# Side-chain recognition between a helical minibinder and a putative peptidase

The target was a putative peptidase from Pseudomonadota, possibly a single domain of the protein, and the starting design was a 66-residue minibinder of four helices. All structures and binding effects described here came from computation, not measurement.

Target sequence: MEPDLTAIMRLVERNAERLLEEAVAIATIPAPSFNEAKRGAHIARRFSEVGLADVASDEIGNVTGRRAGRGPRVMVVSHMDTVFPLETPLQPRVEGDRLYCPGIRDNSAAVANLISLARLLQESNLSLPCDLILASSVCEEGLGDLRGIRRLMATWGDKVDAVVAYDGDLGTVVYGGAGSKRYKITYRAEGGHSFSAFGNPSAVHGLAAACARFCQIPVPRDPKTTLNVGKFNGGVSVNVIAQEAVAVIDMRSVSQLELEKVASAARDIFQTTAQEFGCQHDIEQVGDRPGGGIDAAHPLIRTACDVLTAMGITPNKTYSSTDANIPFSLDIPALSIGSSLGKGVHSVGESLHIPSMVPGLQQLIQFLSRLDSTVVPSRSRT

Starting binder sequence: RKMNFDNPEDDRLFLEEARKMQAEFYKEHPEEFAKIGENPEYFFDKQFEFMQQSPVVKAYFKWSRR

This is the structural model for those sequences.
Amino acid sequence: MEPDLTAIMRLVERNAERLLEEAVAIATIPAPSFNEAKRGAHIARRFSEVGLADVASDEIGNVTGRRAGRGPRVMVVSHMDTVFPLETPLQPRVEGDRLYCPGIRDNSAAVANLISLARLLQESNLSLPCDLILASSVCEEGLGDLRGIRRLMATWGDKVDAVVAYDGDLGTVVYGGAGSKRYKITYRAEGGHSFSAFGNPSAVHGLAAACARFCQIPVPRDPKTTLNVGKFNGGVSVNVIAQEAVAVIDMRSVSQLELEKVASAARDIFQTTAQEFGCQHDIEQVGDRPGGGIDAAHPLIRTACDVLTAMGITPNKTYSSTDANIPFSLDIPALSIGSSLGKGVHSVGESLHIPSMVPGLQQLIQFLSRLDSTVVPSRSRT
Amino acid sequence: RKMNFDNPEDDRLFLEEARKMQAEFYKEHPEEFAKIGENPEYFFDKQFEFMQQSPVVKAYFKWSRR
Repeated sequence: MEPDLTAIMRLVERNAERLLEEAVAIATIPAPSFNEAKRGAHIARRFSEVGLADVASDEIGNVTGRRAGRGPRVMVVSHMDTVFPLETPLQPRVEGDRLYCPGIRDNSAAVANLISLARLLQESNLSLPCDLILASSVCEEGLGDLRGIRRLMATWGDKVDAVVAYDGDLGTVVYGGAGSKRYKITYRAEGGHSFSAFGNPSAVHGLAAACARFCQIPVPRDPKTTLNVGKFNGGVSVNVIAQEAVAVIDMRSVSQLELEKVASAARDIFQTTAQEFGCQHDIEQVGDRPGGGIDAAHPLIRTACDVLTAMGITPNKTYSSTDANIPFSLDIPALSIGSSLGKGVHSVGESLHIPSMVPGLQQLIQFLSRLDSTVVPSRSRT
Repeated sequence: RKMNFDNPEDDRLFLEEARKMQAEFYKEHPEEFAKIGENPEYFFDKQFEFMQQSPVVKAYFKWSRR
């Protein structure tokens, strides 16, 4: 039986102006990746003021707070960091139904809705079927390398039953995170004059052959898996047998198993082709992002889609790189759900569709109200 | 010496270097940042290559992926 959420849905509507004020307060505090401390302090203060228990900042700046409940423990995480340099102007500007501010939709509006979630759950005394950990992570963007969620999972991974990344456009449901592996391959050979030393190994001949073979590795379309030689350089002169050649390759998959398969095949090809061509070789891993996911029909994904459908929003199930990548890689049930609508994400002209914050929070409340042990079985505690 | 970024002192060194390299990248590559919205992945890949010039930053990424 679905709980009656009518009162809290109306409460969210009546709070529309405060939802925006919470987001603006966050977005106007600079928080480039690696420099989130001031924004983190604000979020921690707000978590305490809205009545979350056990509010803490960890050693790298993640903020957590708890709303105790019966049933499975669910972490809801929204990253606080942005891609913008520290000196980026952050003055908010409203034009019609849009608010312009760098980072407002990605991801300050989401963090604000976590604060407002806690406040409105307290004011309404709504009982959830789950025990909530609300988190705002650092270093989700770009070179942050997901270090925030990595630390949160080191602390909480064996203590939570599911992780919800609250990020992205309202209507999106992410059930998989694409992983990647990147290798820098160097072939070396003795070289020599192209005529008088003909027959000597060529680093360019060897690496070109290896790259051609790499490109022929069969990969599935589903789960989507890709490979690419992004850089290839070698040789010093047309009449010199090349002593060195370098390639940089990129392999991606939404399946960690398929990513490991293609990466293993690549290493074998580059190693055996070097031997065949009489080259020395070196393979350096220069990128490794974990991939993974859950079944598109998993109860978490079905529940997220059912909530959106009940709200008249068509779900867009997709793959994307989010904080959920880390729990996916650890076989912890996880997903990402969108928080609001905007345009120009990752540009200084970023805007938020102001009215979208209301259904964004209403979606989250409805979703969490369904997260009982039938949707989120207890992990490792049994 | 081998760095261990569970150690707060090594992590602090990483943060200091990462902030420095990030600021230098923005200063040296303003045209790349101006295009971030068009191709964010390209921007982050260029930034990654630049920042790994720091041995501390390079060590962190090796450690975090172990």

The binder's first helix lay across target Phe34 and formed a salt bridge from Asp11 to target Arg147. The second helix covered the target's Val83–Pro85 loop and His346. The third set Phe44, Gln47, Phe48 and Met51 around target Gly142 and Leu143, while its Glu41 and Asp45 paired with target Arg182, and Glu41 also with Arg252. The fourth reached target Asp145 and the strand from Glu284 to Asp288.

Each design was made from, and compared with, the best one so far, called the baseline.

## 1. F5M

The F5M variant was assessed, and its predicted binding was weaker than that of the baseline. Binder Phe5, in the N-terminal loop, had no lasting contact with the target, and methionine only grazed target Arg151. Binder Arg19 and Tyr60 gained contacts elsewhere, so the interface did not explain the decline. Phe5 was kept.

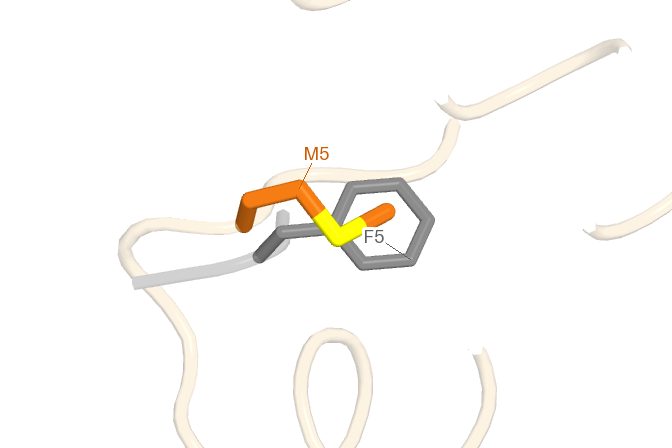
The F5M site, with no target residue near enough to draw; in the close-ups, the old side chain is gray, the new one orange and target residues blue. Only one of the repeated predictions is pictured each time, with dashes for its possible hydrogen bonds; the description keeps to bonds found in a majority of the models.

## 2. Q47R

With Q47R, binding would probably have been compromised. Gln47, in the binder's third helix, had rested against target Leu143. Arginine only brushed that leucine and target Glu141, forming no salt bridge. Binder Met51 also lost its contact with Leu143, and binder Lys46 came near the like-charged target Lys231. A charged group seemed a poor cover for this nonpolar patch, and Gln47 remained.

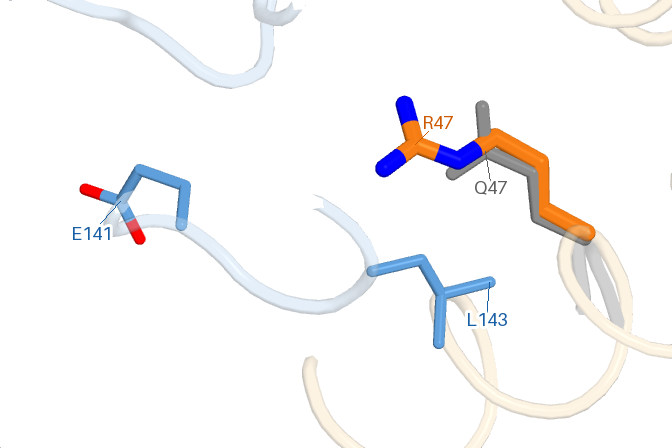
Q47R beside target Glu141 and Leu143.

## 3. R65Y

With R65Y in place, the modelled binder plausibly bound the target better. Arg65, in the fourth helix, had formed a salt bridge with target Asp145 and touched Asp288. Tyrosine gave up the bridge but lay along the target strand through Gln285, Val286, Gly287 and Asp288. Glycine leaves a strand's backbone open to a flat ring, and this broad contact may have outweighed the ion pair. The design became the baseline.

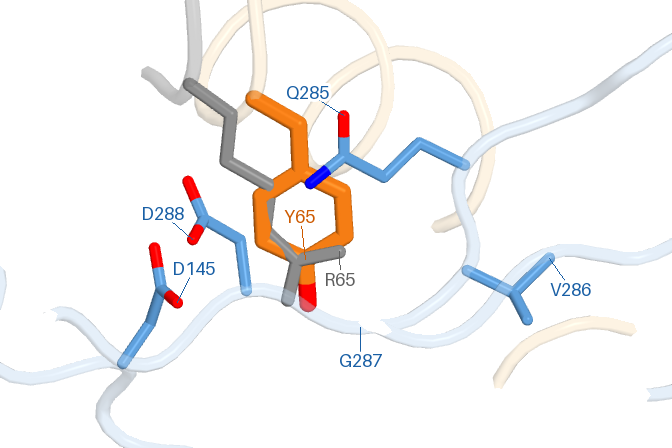
R65Y with target Asp145 and the stretch from Gln285 to Asp288.

## 4. I36V, Q47M and F48R

The variant combining I36V, Q47M and F48R had weaker predicted binding than the baseline. In the binder's second helix, the shorter Val36 kept target His346 but lost Val83. In the third, Met47 touched target Leu143 as glutamine had, while Arg48 kept Leu143 but lost the phenylalanine's contact with Val286. Reduced nonpolar contact was a likely cause, although no single substitution could be blamed. None was retained.

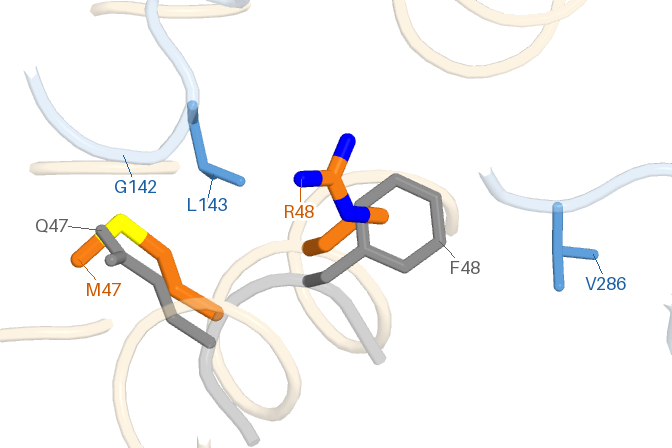
F48R and Q47M near target Gly142, Leu143 and Val286.

## 5. E49Y

E49Y was predicted to compromise binding severely. In the baseline, Glu49 of the binder's third helix formed a salt bridge with target Lys231. Tyrosine could not supply that charge and barely reached target Val248 and Val286. The ring apparently found too little surface to repay the lost ion pair, and glutamate was kept.

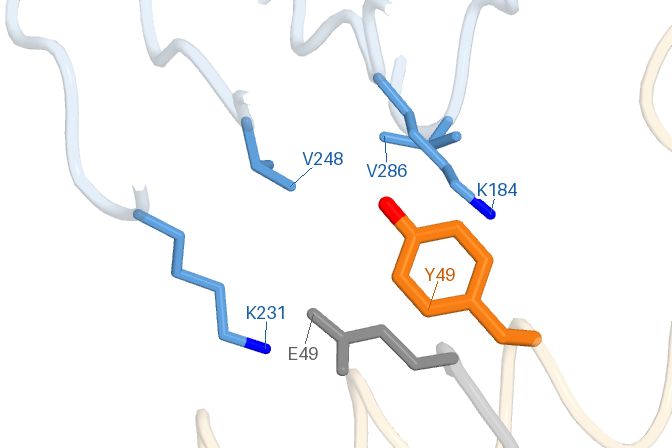
E49Y among target Lys184, Lys231, Val248 and Val286.

## 6. P40V

Carrying P40V, the modelled binder bound about as well as the baseline. Pro40, in the third helix, had only skimmed target His346. Valine sat more fully against it, and binder Phe33 gained a contact with target Val348. These additions brought no clear benefit, so proline stayed.

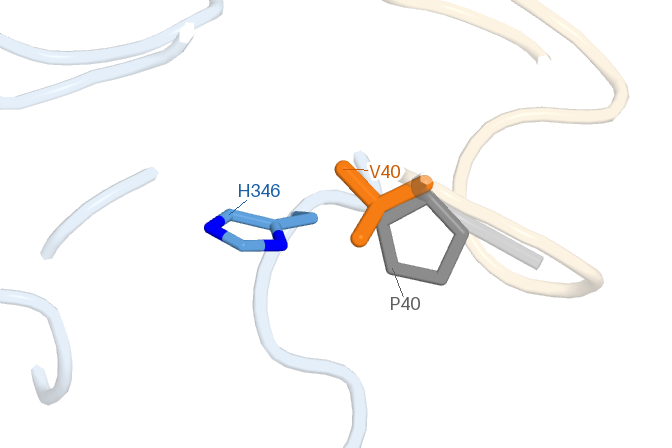
P40V next to target His346.

## 7. F33Y

For the F33Y variant, computed binding was weaker than that of the baseline. Phe33, in the binder's second helix, had leaned on target Phe84 and Pro85, whereas tyrosine kept only Pro85. The added hydroxyl gained no hydrogen bond to the target and may have shifted the ring in this setting. The substitution was set aside.

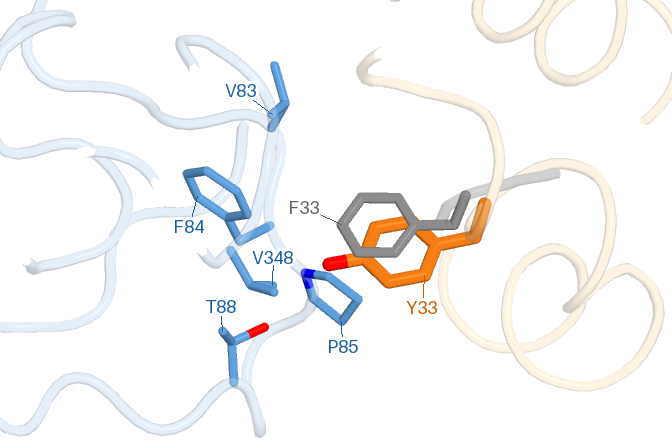
F33Y with target Val83, Phe84, Pro85, Thr88 and Val348.

## 8. A18P

With A18P, binding would probably have been greatly impaired. Ala18 sat within the binder's first helix, against target Phe34. The proline variant could not be placed reliably on the target, so its contacts were unknown. Proline lacks the amide hydrogen needed for helical hydrogen bonding and may have distorted the helix covering Phe34. Alanine was retained.

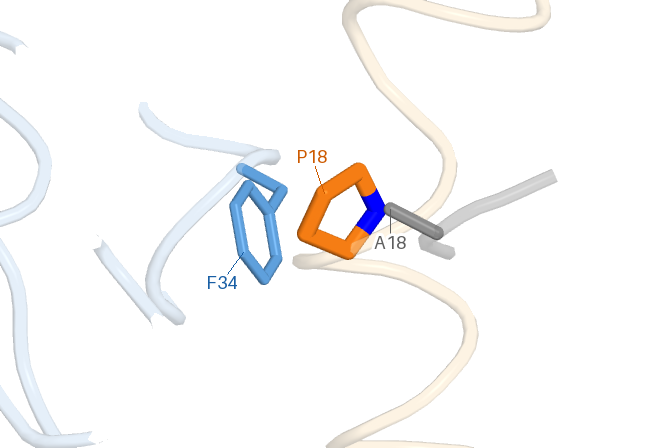
A18P and target Phe34, with the variant laid onto the earlier design's pose.

## 9. F14S, F61K and Y65S

With F14S, F61K and Y65S together, the binder was expected to bind far worse. Phe14 in the first helix had touched target Phe34, while Phe61 and Tyr65 in the fourth had covered target Asp145 and the Gln285–Asp288 strand, respectively. No dependable binding arrangement emerged for the variant. Stripping aromatic surface from both helices probably accounted for this, but the individual effects could not be separated. The baseline stood.

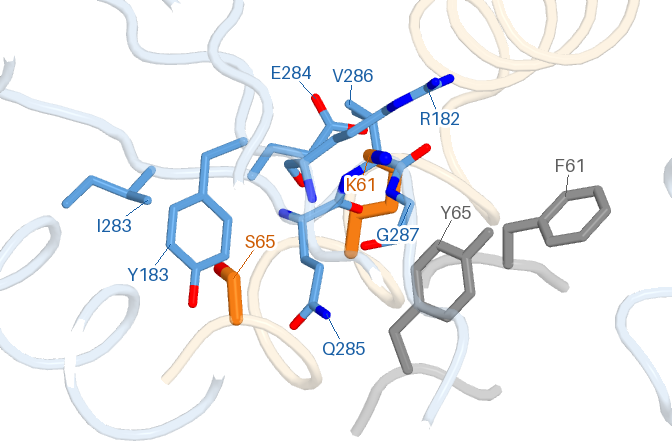
Y65S and F61K near target Arg182, Tyr183 and Ile283 to Gly287, with the variant laid onto the earlier design's pose.

## 10. S64L

The S64L variant showed stronger predicted binding than the baseline. Ser64, in the binder's fourth helix, had hydrogen-bonded to target Asp145. Leucine instead nestled against Asp145 and Arg150, whose side chains offer nonpolar carbons beneath their charged tips. Binder Tyr65 now formed a hydrogen bond to Asp145, while Phe61 lost contact with it, and binder Gln22 gained contact with target Phe34. The gain plausibly came from adding buried surface while leaving the aspartate a polar partner. This design became the baseline.

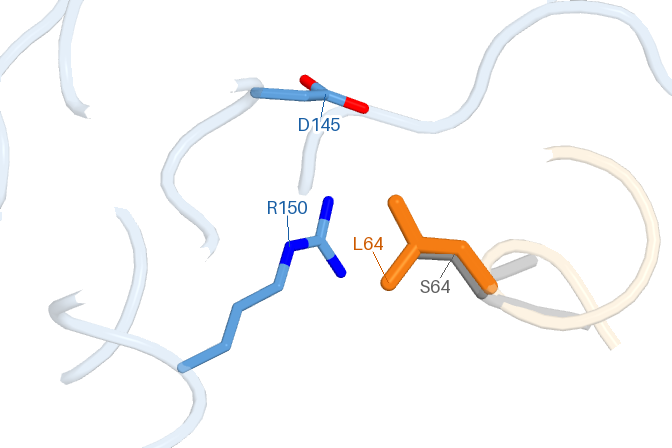
S64L with target Asp145 and Arg150.

## 11. R19Q, I36V and F48R

Together, R19Q, I36V and F48R would probably have weakened binding. In the binder's first helix, Gln19 preserved the arginine's hydrogen bond to the backbone of target Phe34 and also touched Asn35. Val36 met target His346 instead of Val83. Arg48 hydrogen-bonded to the backbone of target Gly142 but abandoned Leu143 and Val286. As in design 4, the pairing of I36V and F48R cost nonpolar contacts, although neither was tested alone. All were discarded.

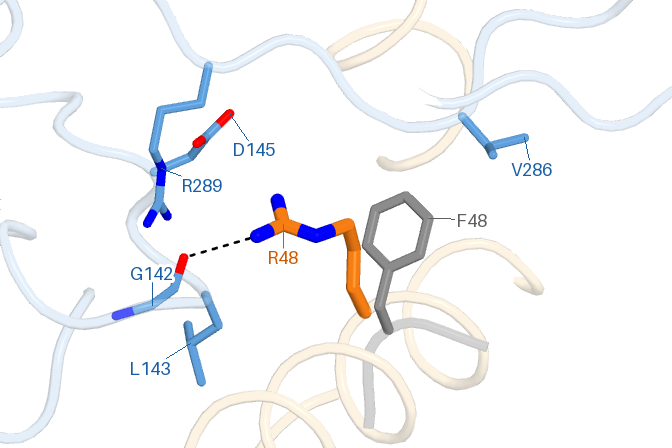
F48R with target Gly142, Leu143, Asp145, Val286 and Arg289.

## 12. M3L

With M3L in place, the binder's predicted affinity was much the same. Neither methionine nor leucine at this position in the N-terminal loop made a persistent contact with the target. Binder Gln22 slipped away from target Phe34 without evident cost. Met3 was kept.

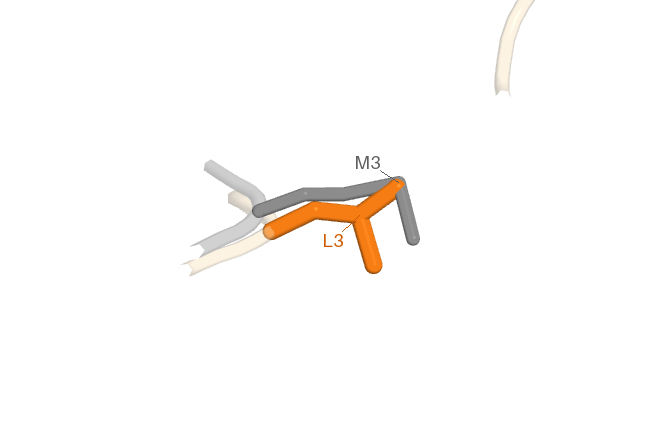
The M3L site, with no target residue close enough to draw.

## 13. Y26F

The Y26F variant was computed to bind on a par with the baseline. Tyr26, in the binder's first helix, had hydrogen-bonded to the backbone of target Val83 and rested on Pro85. Phenylalanine kept only the ring contact. The hydrogen bond evidently added little, perhaps because it merely replaced bonds to water. Tyrosine remained.

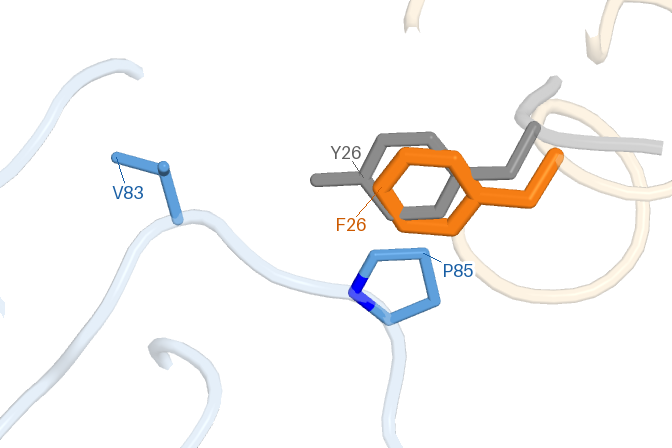
Y26F beside target Val83 and Pro85.

## 14. Q22M, F33Y and I36L

The combination of Q22M, F33Y and I36L was predicted to improve binding. In the binder's first helix, Met22 offered target Phe34 a more hydrophobic partner than glutamine. In the second, Leu36 touched both target Val83 and His346, where the baseline's isoleucine reached only Val83. Tyr33 again kept target Pro85 and lost Phe84. Since F33Y alone had been unfavorable on an earlier baseline, its companions may have compensated for it or altered its surroundings, but none could be credited individually. All were carried forward.

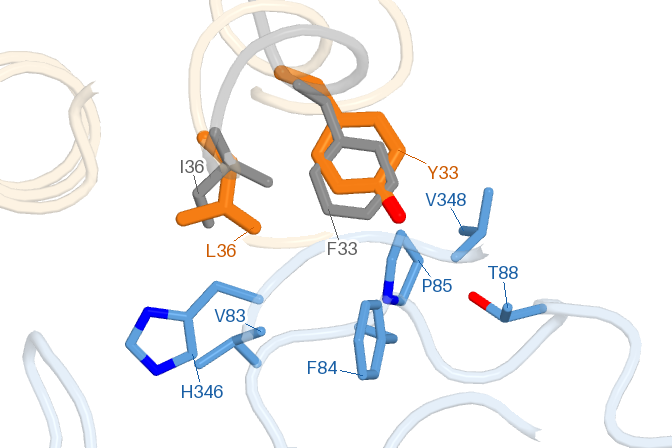
F33Y and I36L with target Val83, Phe84, Pro85, Thr88, His346 and Val348.

## 15. Q47M

With Q47M alone, modelled binding was essentially unchanged. Methionine lay against target Leu143 just as the binder's glutamine had. Taken with design 2, this suggested that the position accepted either uncharged side chain more readily than arginine. It also made Q47M a less likely cause of the decline in design 4. Gln47 was retained.

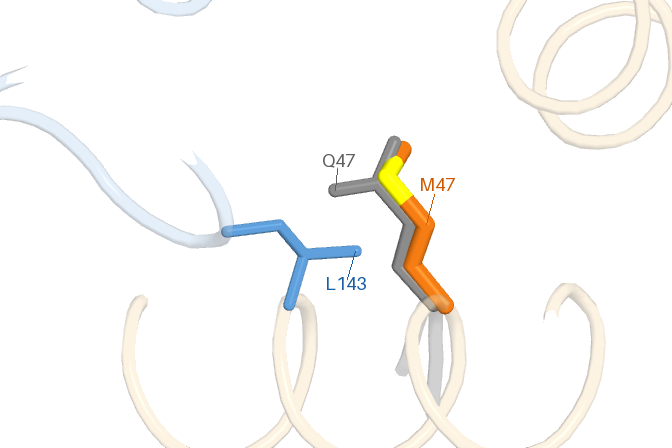
Q47M next to target Leu143.

## The final design and the target's preferences

Design 14 was the best overall, carrying Q22M, F33Y, I36L, S64L and R65Y. Its predicted binding was far better than that of the starting design, and its interface was modelled with confidence.

Final binder sequence: RKMNFDNPEDDRLFLEEARKMMAEFYKEHPEEYAKLGENPEYFFDKQFEFMQQSPVVKAYFKWLYR

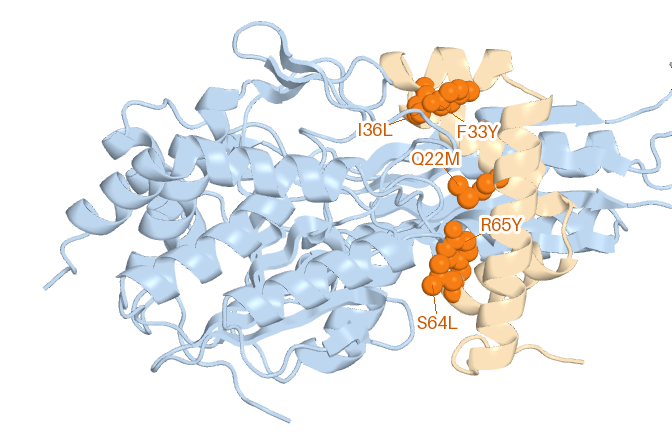
The whole final complex, with the target pale blue, the binder pale orange and side chains that differ from the start as orange spheres.

The predictions favored broad nonpolar contact supported by matched charges. The clearest gains lay in the binder's fourth helix: tyrosine at 65 along the target's Gln285–Asp288 strand, and leucine at 64 against target Asp145 and Arg150. The best model also covered target Phe34 with binder Phe14, Leu15, Ala18 and Met22, and target Pro85 with rings at 26 and 33, the hydroxyl at 26 being dispensable. Binder Leu36 spanned target Val83 and His346, and Phe48 spanned target Leu143 and Val286, though neither position was tested alone.

Among the charges, the predictions favored keeping binder Glu49 opposite target Lys231. Salt bridges from binder Asp11, Glu41, Asp45 and Lys58 persisted but went untested. The changes to avoid, on these predictions, were proline at 18, arginine at 47, methionine at 5, tyrosine at 33 on its own, valine at 36 combined with arginine at 48, and the joint removal of the rings at 14, 61 and 65.